The starting design is an 80-residue minibinder whose target is a Holliday junction resolvase from Actinomycetes.

Target sequence: MPSFQQRKAVGDAHEKRVAEELALRGWDVSPWGQGVLTEAVRVALRGTGSSLRWTPDLVAAKDRQVFLIDCKSRMTSRITQRHAVERAAVMAHLQLAAWTQLPICYVFDNLDVLTPLDVLMLGRTGPQPVAGSGSPYHLVPTRRSLAFDDVFGTTQQLHTPELGAA

Starting design: HMREIDFPVFARGVRLEVLVFLKKAKKEGKLTDEVKEKAQAVFDFLEEKAKQSDGMSQDELYNAALKSAKMFGAVQKAAQ

Predicted starting complex, target first:
């Protein structure tokens, strides 16, 4: 089993990669929620029943659009070709989207995109985990996902010549 | 703070998503009577379950949320 530090490093790397991919497409990106919390606070929140333990990682803005983005690392099975999201997380995110009036996107390792509502619409509950996790997962076939470029644009169309050279 | 499903909050969120979808469907010329009727069924279901929510278990609330999402999927399919 990877150590806690190794799992944290993998998750941080994915979040950074997602932020970089958004920036290449012209989005302004800020970490917030889980992305700015100290590790001690994140651990403490995981020990509570608070929905704050599920806050997304990033806020991204471009033009008049703003997204809350939750970066999902190692939540895709290569064997079954399904993305997994915890049921409790999906419900917390739908409620957060209603409170903030901002859309929420999950971005997986391969840059597939799903919304929490997509997960409910397109997924099904997986079997109860043998390890006794507290929440079942919703499983969504990867091919039902949105492409990152379809949601956030492409890098080629987002290149802006810098007028400062003039 | 929120430890359980707050169905009225959830329902407001889904209602907004349905309204955004209907606005897009109208702009694309796809807001048929069928789409409107299916959307109204989602709104009615959400309203009914929100009123009942204080008496519902977490599993019942989850199943209602799941059903509303499936009903919204049917709205989207009708607008294709």
């Amino acid at each position: 089993m990877p150590s806690f530090q190794q799992r944290k490093a993998v998750g941080d790397a994915h979040e950074k990669r997602v932020a970089e991919e958004l920036a290449l497409r012209g989005w302004d990106v800020s970490p917030w929620g889980q992305g700015v919390l100290t590790e001690a606070v994140r651990v403490a929140l995981r020990g509570t029943g608070s929905s704050l333990r599920w806050t997304p990682d990033l806020v991204a803005a471009k033009d008049r659009q703003v997204f809350l983005i939750d970066c999902k690392s190692r939540m895709t099975s290569r064997i079954t070709q399904r993305h997994a999201v915890e049921r409790a997380a999906v419900m917390a995110h739908l409620q957060l989207a209603a409170w903030t009036q901002l859309p929420i996107c999950y971005v997986f390792d391969n840059l597939d995109v799903l919304t929490p509502l997509d997960v409910l619409m397109l997924g099904r509950t997986g079997p109860q985990p043998v390890a006794g996790s507290g929440s079942p997962y919703h499983l969504v076939p990867t091919r039902r996902s949105l492409a990152f470029d379809d949601v956030f644009g492409t890098t080629q169309q987002l290149h802006t010549p810098e007028l400062g050279a003039a | 703070h929120m430890r359980e499903i707050d169905f009225p909050v959830f329902a407001r969120g889904v209602r907004l998503e349905v309204l955004v979808f209907l606005k897009k469907a109208k702009k694309e010329g796809k807001l048929t009577d069928e789409v409107k009727e299916k959307a109204q069924a989602v709104f009615d279901f959400l309203e009914e379950k929100a009123k009942q929510s204080d008496g519902m278990s977490q599993d019942e609330l989850y199943n209602a949320a799941l059903k509303s999402a499936k009903m919204f999927g049917a709205v989207q399919k009708a607008a294709q």

The binder rests its first and third helices and its opening loop against a largely helical face of the target, covering the target's Met91, Leu94, Leu117, Leu120 and Met121, with polar contacts around them. Nothing here is measured: every structure and every effect on binding comes from a model. Each mutant is compared with the parent sequence, meaning the best design so far.

Q: Should I expect phenylalanine 72 to tyrosine, in the binder's third helix, to leave binding intact or change it?

A: Leave it intact, the model predicts, so the parent stays. Either ring packs against the target's Leu117, and the added hydroxyl finds no partner on the target.

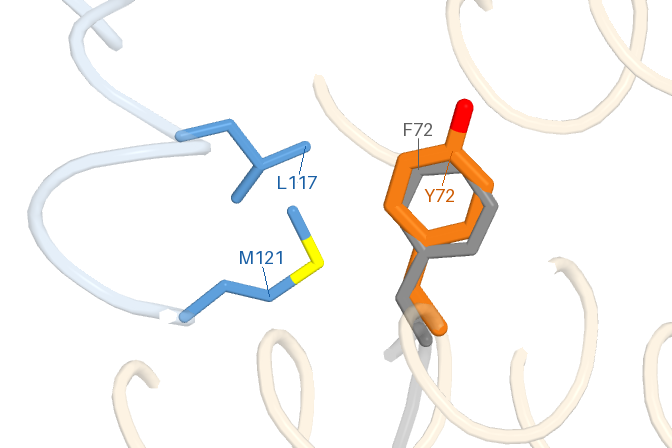
Phenylalanine 72 to tyrosine near Leu117 and Met121, with the old side chain gray, the new one orange and target residues blue. Dashes in these pictures mark polar contacts in a single prediction; the text counts only contacts that most of the models share.

Q: Would you expect phenylalanine 10 to tryptophan, in the first helix, to help this binder engage the target?

A: No, it should hinder engagement severely. Phe10 lies against the target's Met91, Leu94 and Leu120, while the mutant cannot be placed reliably. Tryptophan suits greasy surroundings, but its double ring is probably too big here.

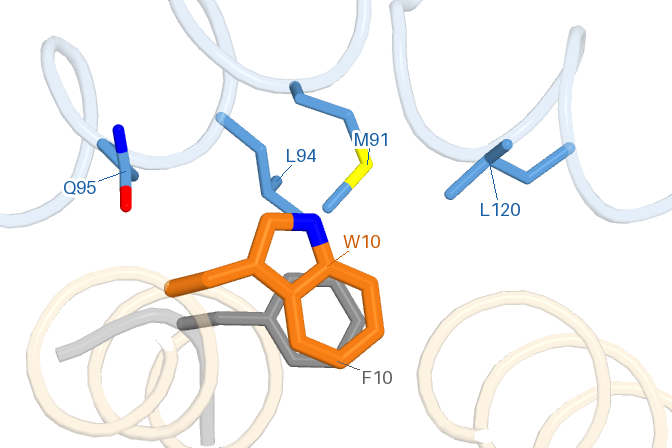
Phenylalanine 10 to tryptophan beside the target's Met91, Leu94, Gln95 and Leu120.

Q: Could you let me know whether phenylalanine 10 to arginine is likely to hurt the interaction?

A: Yes, it likely hurts a great deal. Again no dependable pose emerges. Burying a charge among the target's methionine and leucines would mean shedding water with little in return.

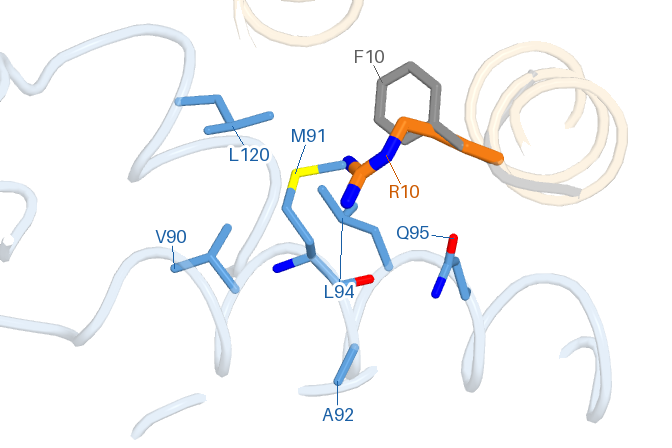
Phenylalanine 10 to arginine, overlaid on the parent's pose near the target's Met91, Leu94 and Leu120.

Q: Where does glutamate 4 to aspartate, in the opening loop, land relative to the parent sequence?

A: On par in predicted binding, and it is not kept. Glu4 only grazes the target's Gln95, whereas Asp4 hydrogen bonds to it through the binder's backbone. Meanwhile the binder's Phe10 loses touch with the target's Leu120, so gain and loss may cancel.

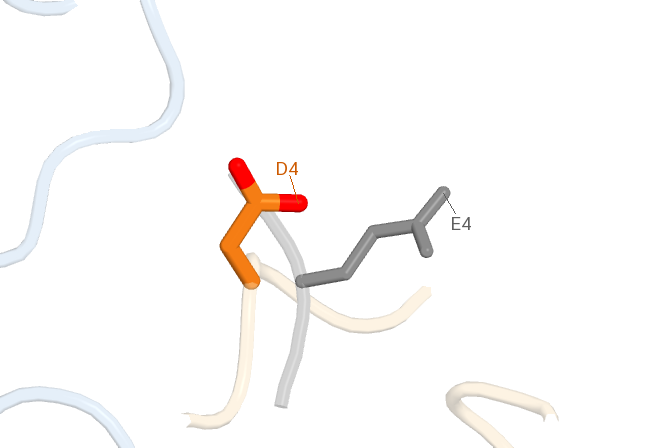
Glutamate 4 to aspartate, with no target residue close enough to draw.

Q: Would lysine 70 to methionine, in the third helix, be preferred over the parent sequence?

A: No, the parent is predicted to bind better. Lys70 packs against the target's Met121 and hydrogen bonds to the backbone of Met121 and Gly123. Methionine has similar reach but cannot donate a hydrogen bond, which may be why the mutant's placement is uncertain.

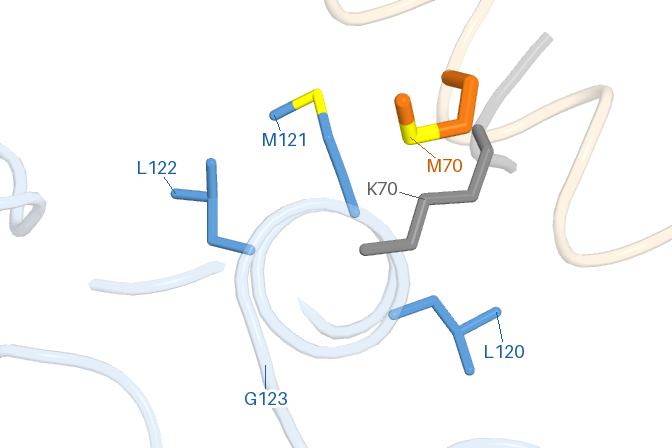
Lysine 70 to methionine alongside the target's Leu120 through Gly123.

Q: Should I expect leucine 19 to glutamate, in the first helix, to leave binding intact or change it?

A: Change it, and much for the better by the model's estimate. This mutant becomes the parent sequence. Neither side chain keeps steady contact with the target, but the binder's Leu16 now packs against the target's Ala97, Gln101 and Leu102, while the binder's Ala65 leaves the target's Met91. The effect seems indirect, perhaps through how the first helix settles.

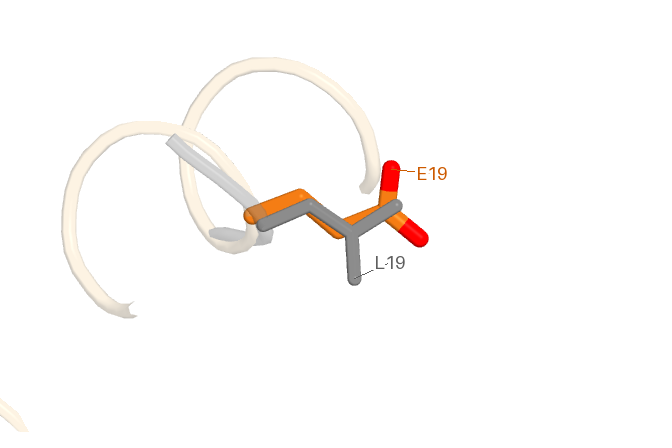
Leucine 19 to glutamate in superimposed models, with no target residue close enough to draw.

Q: Would you expect isoleucine 5 to glutamine, in the opening loop, to help this binder engage the target?

A: No, it should be a major hindrance. Ile5 rests on the target's Met91, and with glutamine the model finds no convincing arrangement. A polar amide is presumably a poor cover for methionine.

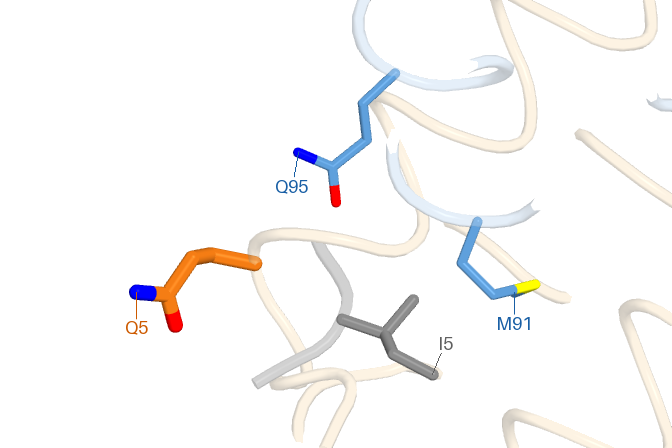
Isoleucine 5 to glutamine, overlaid on the parent's pose by the target's Met91 and Gln95.

Q: Is tyrosine 62 to phenylalanine, in the third helix, likely to hurt the interaction?

A: Yes, it likely hurts badly. The ring still packs against the target's Arg87 and Met91, and adds Leu120, but without the hydroxyl the hydrogen bond to the target's His138 is gone. Farther off, the binder's Val14 leaves the target's Leu117, and its Leu16 leaves Ala97 and Gln101. That bond may help position the whole binder.

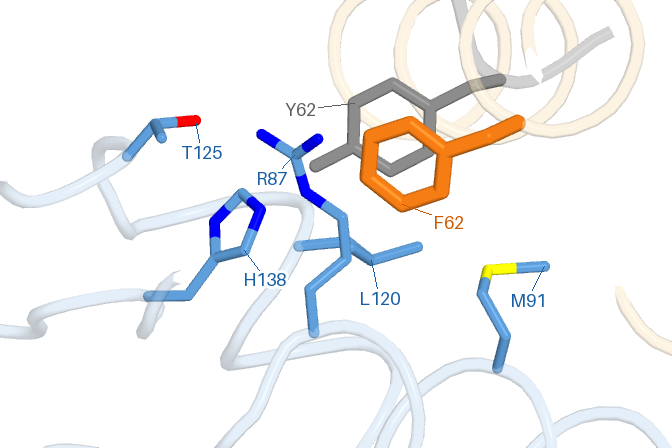
Tyrosine 62 to phenylalanine among the target's Arg87, Met91, Leu120 and His138.

Q: Where does leucine 16 to methionine, in the first helix, land relative to the parent sequence?

A: Far below it in predicted binding. Leu16 nestles among the target's Ala97, Gln101, Leu102 and Pro103, while methionine reaches only Gln101. The binder's Glu17 also loses its hydrogen bonds to the target's Thr115 and Leu117. Leucine's branched shape appears to matter as well as its greasiness.

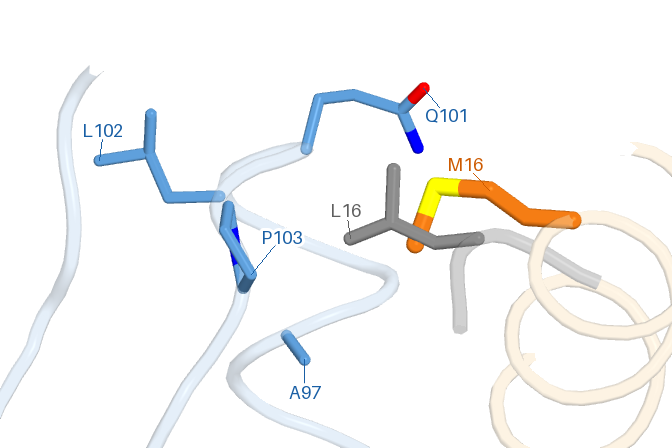
Leucine 16 to methionine facing the target's Ala97, Gln101, Leu102 and Pro103.

Q: Would glycine 73 to isoleucine, in the third helix, be preferred over the parent sequence?

A: No, the parent is expected to bind far better. Glycine just brushes the target's Met121. Isoleucine packs against it, but the binder shifts and its Leu16 comes away from the target's Ala97, Gln101 and Leu102. The added bulk seems to act as a wedge.

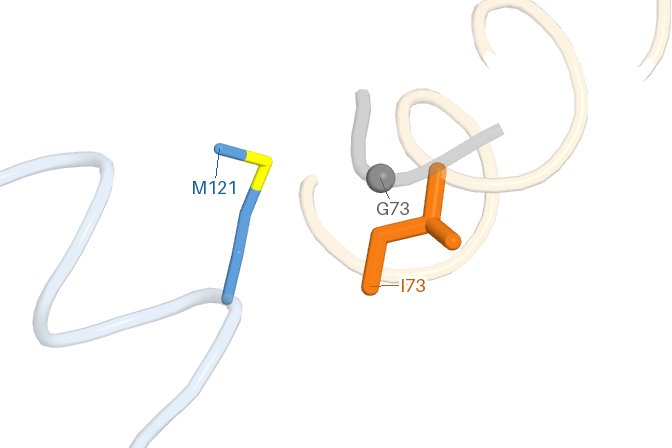
Glycine 73 to isoleucine next to the target's Met121.

Q: Should I expect phenylalanine 72 to threonine to leave binding intact or change it?

A: Change it, much for the worse in the model. In this parent, Phe72 covers the target's Leu117 and Met121, which threonine hardly reaches. The binder's Leu16 and Glu17 lose contacts too. Since tyrosine is tolerated earlier, the position probably needs a large ring's reach.

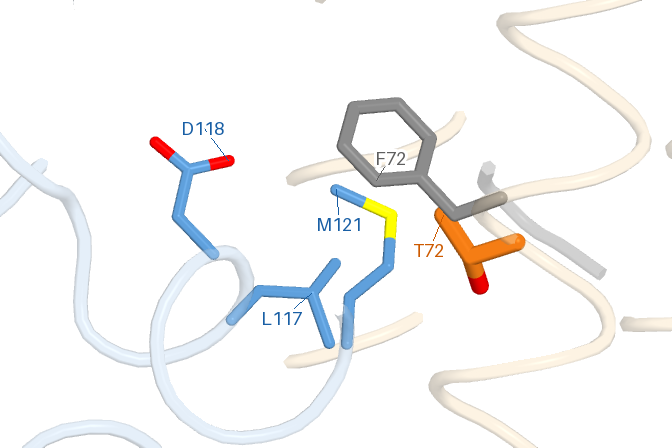
Phenylalanine 72 to threonine near the target's Leu117, Asp118 and Met121.

Q: Would you expect glutamate 17 to leucine, in the first helix, to help this binder engage the target?

A: No, it should set engagement back sharply. Glu17 packs against the target's Leu94 and Leu117 while hydrogen bonding to Thr115 and the backbone of Leu117. Leucine cannot accept those bonds, a plausible reason the mutant has no trustworthy pose.

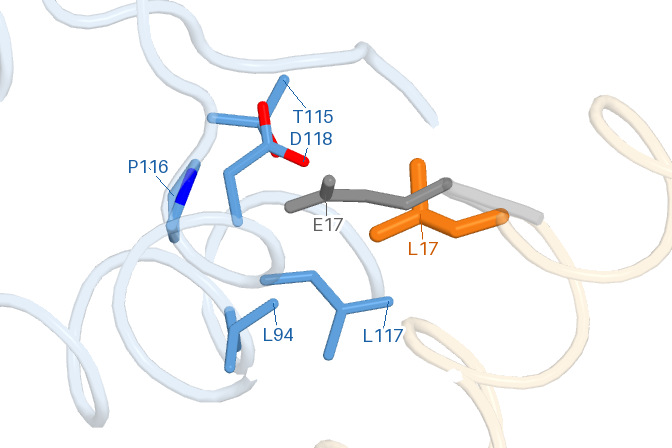
Glutamate 17 to leucine by the target's Leu94, Thr115 and Leu117.

Q: Could you tell me whether tyrosine 62 to histidine is likely to hurt the interaction?

A: Yes, it likely does considerable harm. Histidine keeps the packing against the target's Arg87 and Met91 but, though polar, makes no bond to the target's His138. It is probably too short. As with phenylalanine, a ring alone seems insufficient.

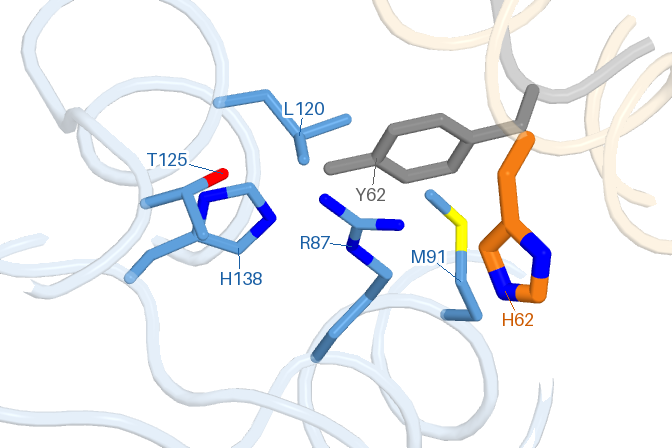
Tyrosine 62 to histidine among the target's Arg87, Met91, Leu120 and His138.

Q: Where does phenylalanine 10 to leucine land relative to the parent sequence?

A: Above it in predicted binding, so this is the new parent, with Glu19 retained. Leucine keeps the packing against the target's Met91 and Leu94 and adds Gln95. Taken with tryptophan and arginine, this suggests a snug site suited to a compact, nonpolar side chain.

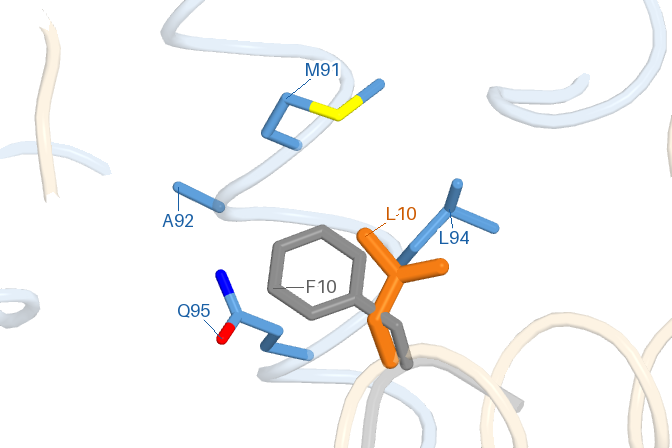
Phenylalanine 10 to leucine against the target's Met91, Leu94 and Gln95.

Q: Would methionine 2 to glutamine, in the opening loop, be preferred over the parent sequence?

A: No, neither is predicted to bind better, and the parent stands. This position has no lasting contact with the target before or after the substitution.

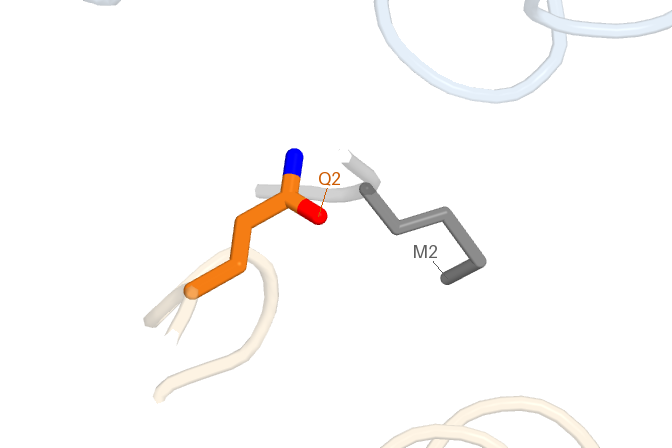
Methionine 2 to glutamine in superimposed models, with no target residue close enough to draw.

Q: Should I expect alanine 69 to leucine, in the third helix, to leave binding intact or change it?

A: Change it, with a large predicted loss. Ala69 tucks against the target's Leu120 and Met121. With leucine the binder adopts a different pose, in which this position meets the target's Leu94 and Gln95. The original spot apparently has room for little beyond a methyl group.

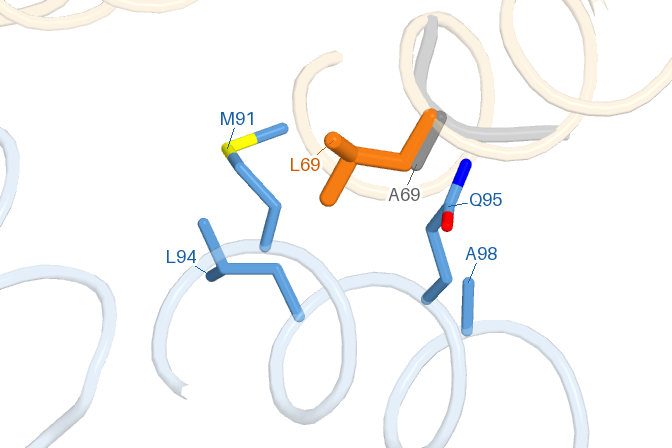
Alanine 69 to leucine in superimposed models, near the target's Met91, Leu94, Gln95 and Ala98.

Q: Would you expect glutamate 17 to tryptophan to help this binder engage the target?

A: No, it should hinder engagement greatly. Tryptophan spreads over the target's Leu94, Ala97, Pro103, Ile104 and Thr115 through Leu117, yet gives up the hydrogen bonds to Thr115 and the Leu117 backbone. As with leucine, a greasy side chain seems unable to replace them.

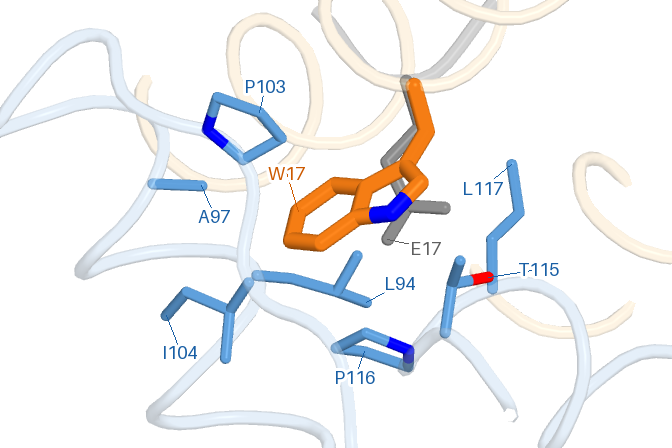
Glutamate 17 to tryptophan amid the target's Leu94, Ala97, Pro103, Thr115 and Leu117.

Q: Is glutamine 76 to aspartate, in the third helix, likely to hurt the interaction?

A: No, the interaction probably stays the same, and the parent is kept. Both side chains lean on the target's Met121, and the binder's Ala65 regains the target's Met91. This spot may be exposed enough to tolerate a charge.

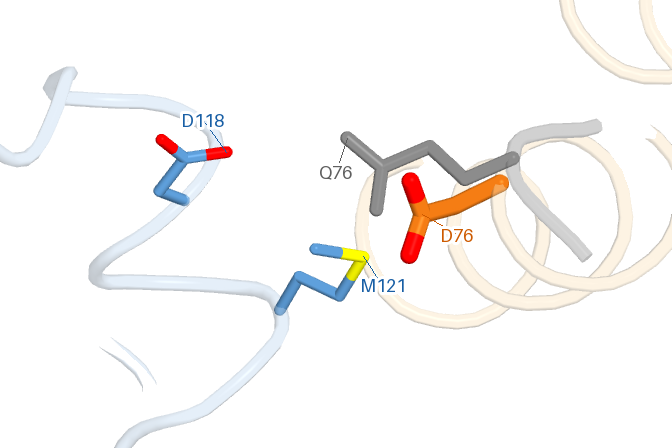
Glutamine 76 to aspartate near the target's Asp118 and Met121.

The best design overall carries leucine 19 to glutamate and phenylalanine 10 to leucine. It is predicted to bind far better than the starting design, and its interface is modelled with confidence.

Final design: HMREIDFPVLARGVRLEVEVFLKKAKKEGKLTDEVKEKAQAVFDFLEEKAKQSDGMSQDELYNAALKSAKMFGAVQKAAQ

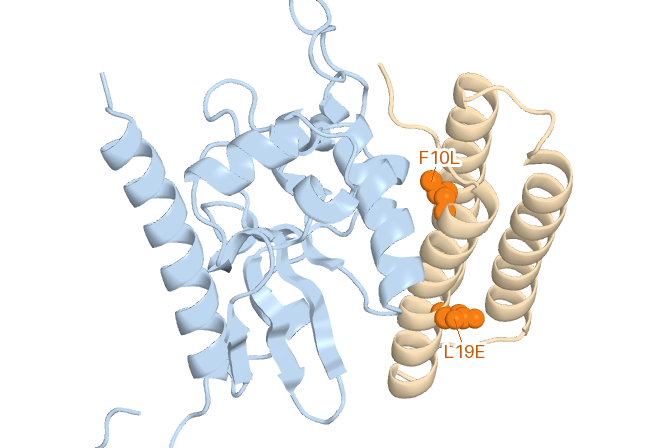
The whole final complex, with the target pale blue, the binder pale orange and the substituted side chains as orange spheres.

Against this target, the predictions favor closely fitted nonpolar side chains: binder Ile5 and Leu10 over the target's Met91, Leu16 against its Ala97, Gln101 and Leu102, and an aromatic ring at 72 over its Leu117 and Met121. Binder positions 69 and 73, facing Met121, do best kept small.

They also favor specific hydrogen bonds, from binder Glu17 to the target's Thr115 and Leu117 backbone, from Tyr62 to its His138, and from Lys70 to its Met121 backbone. Glutamate is preferred to leucine at binder position 19 despite making no steady contact, while positions 2, 4 and 76 tolerate the substitutions tried. The changes to avoid are polar groups on the greasy patch, bulk in tight spots, and trading those hydrogen bonds for extra packing.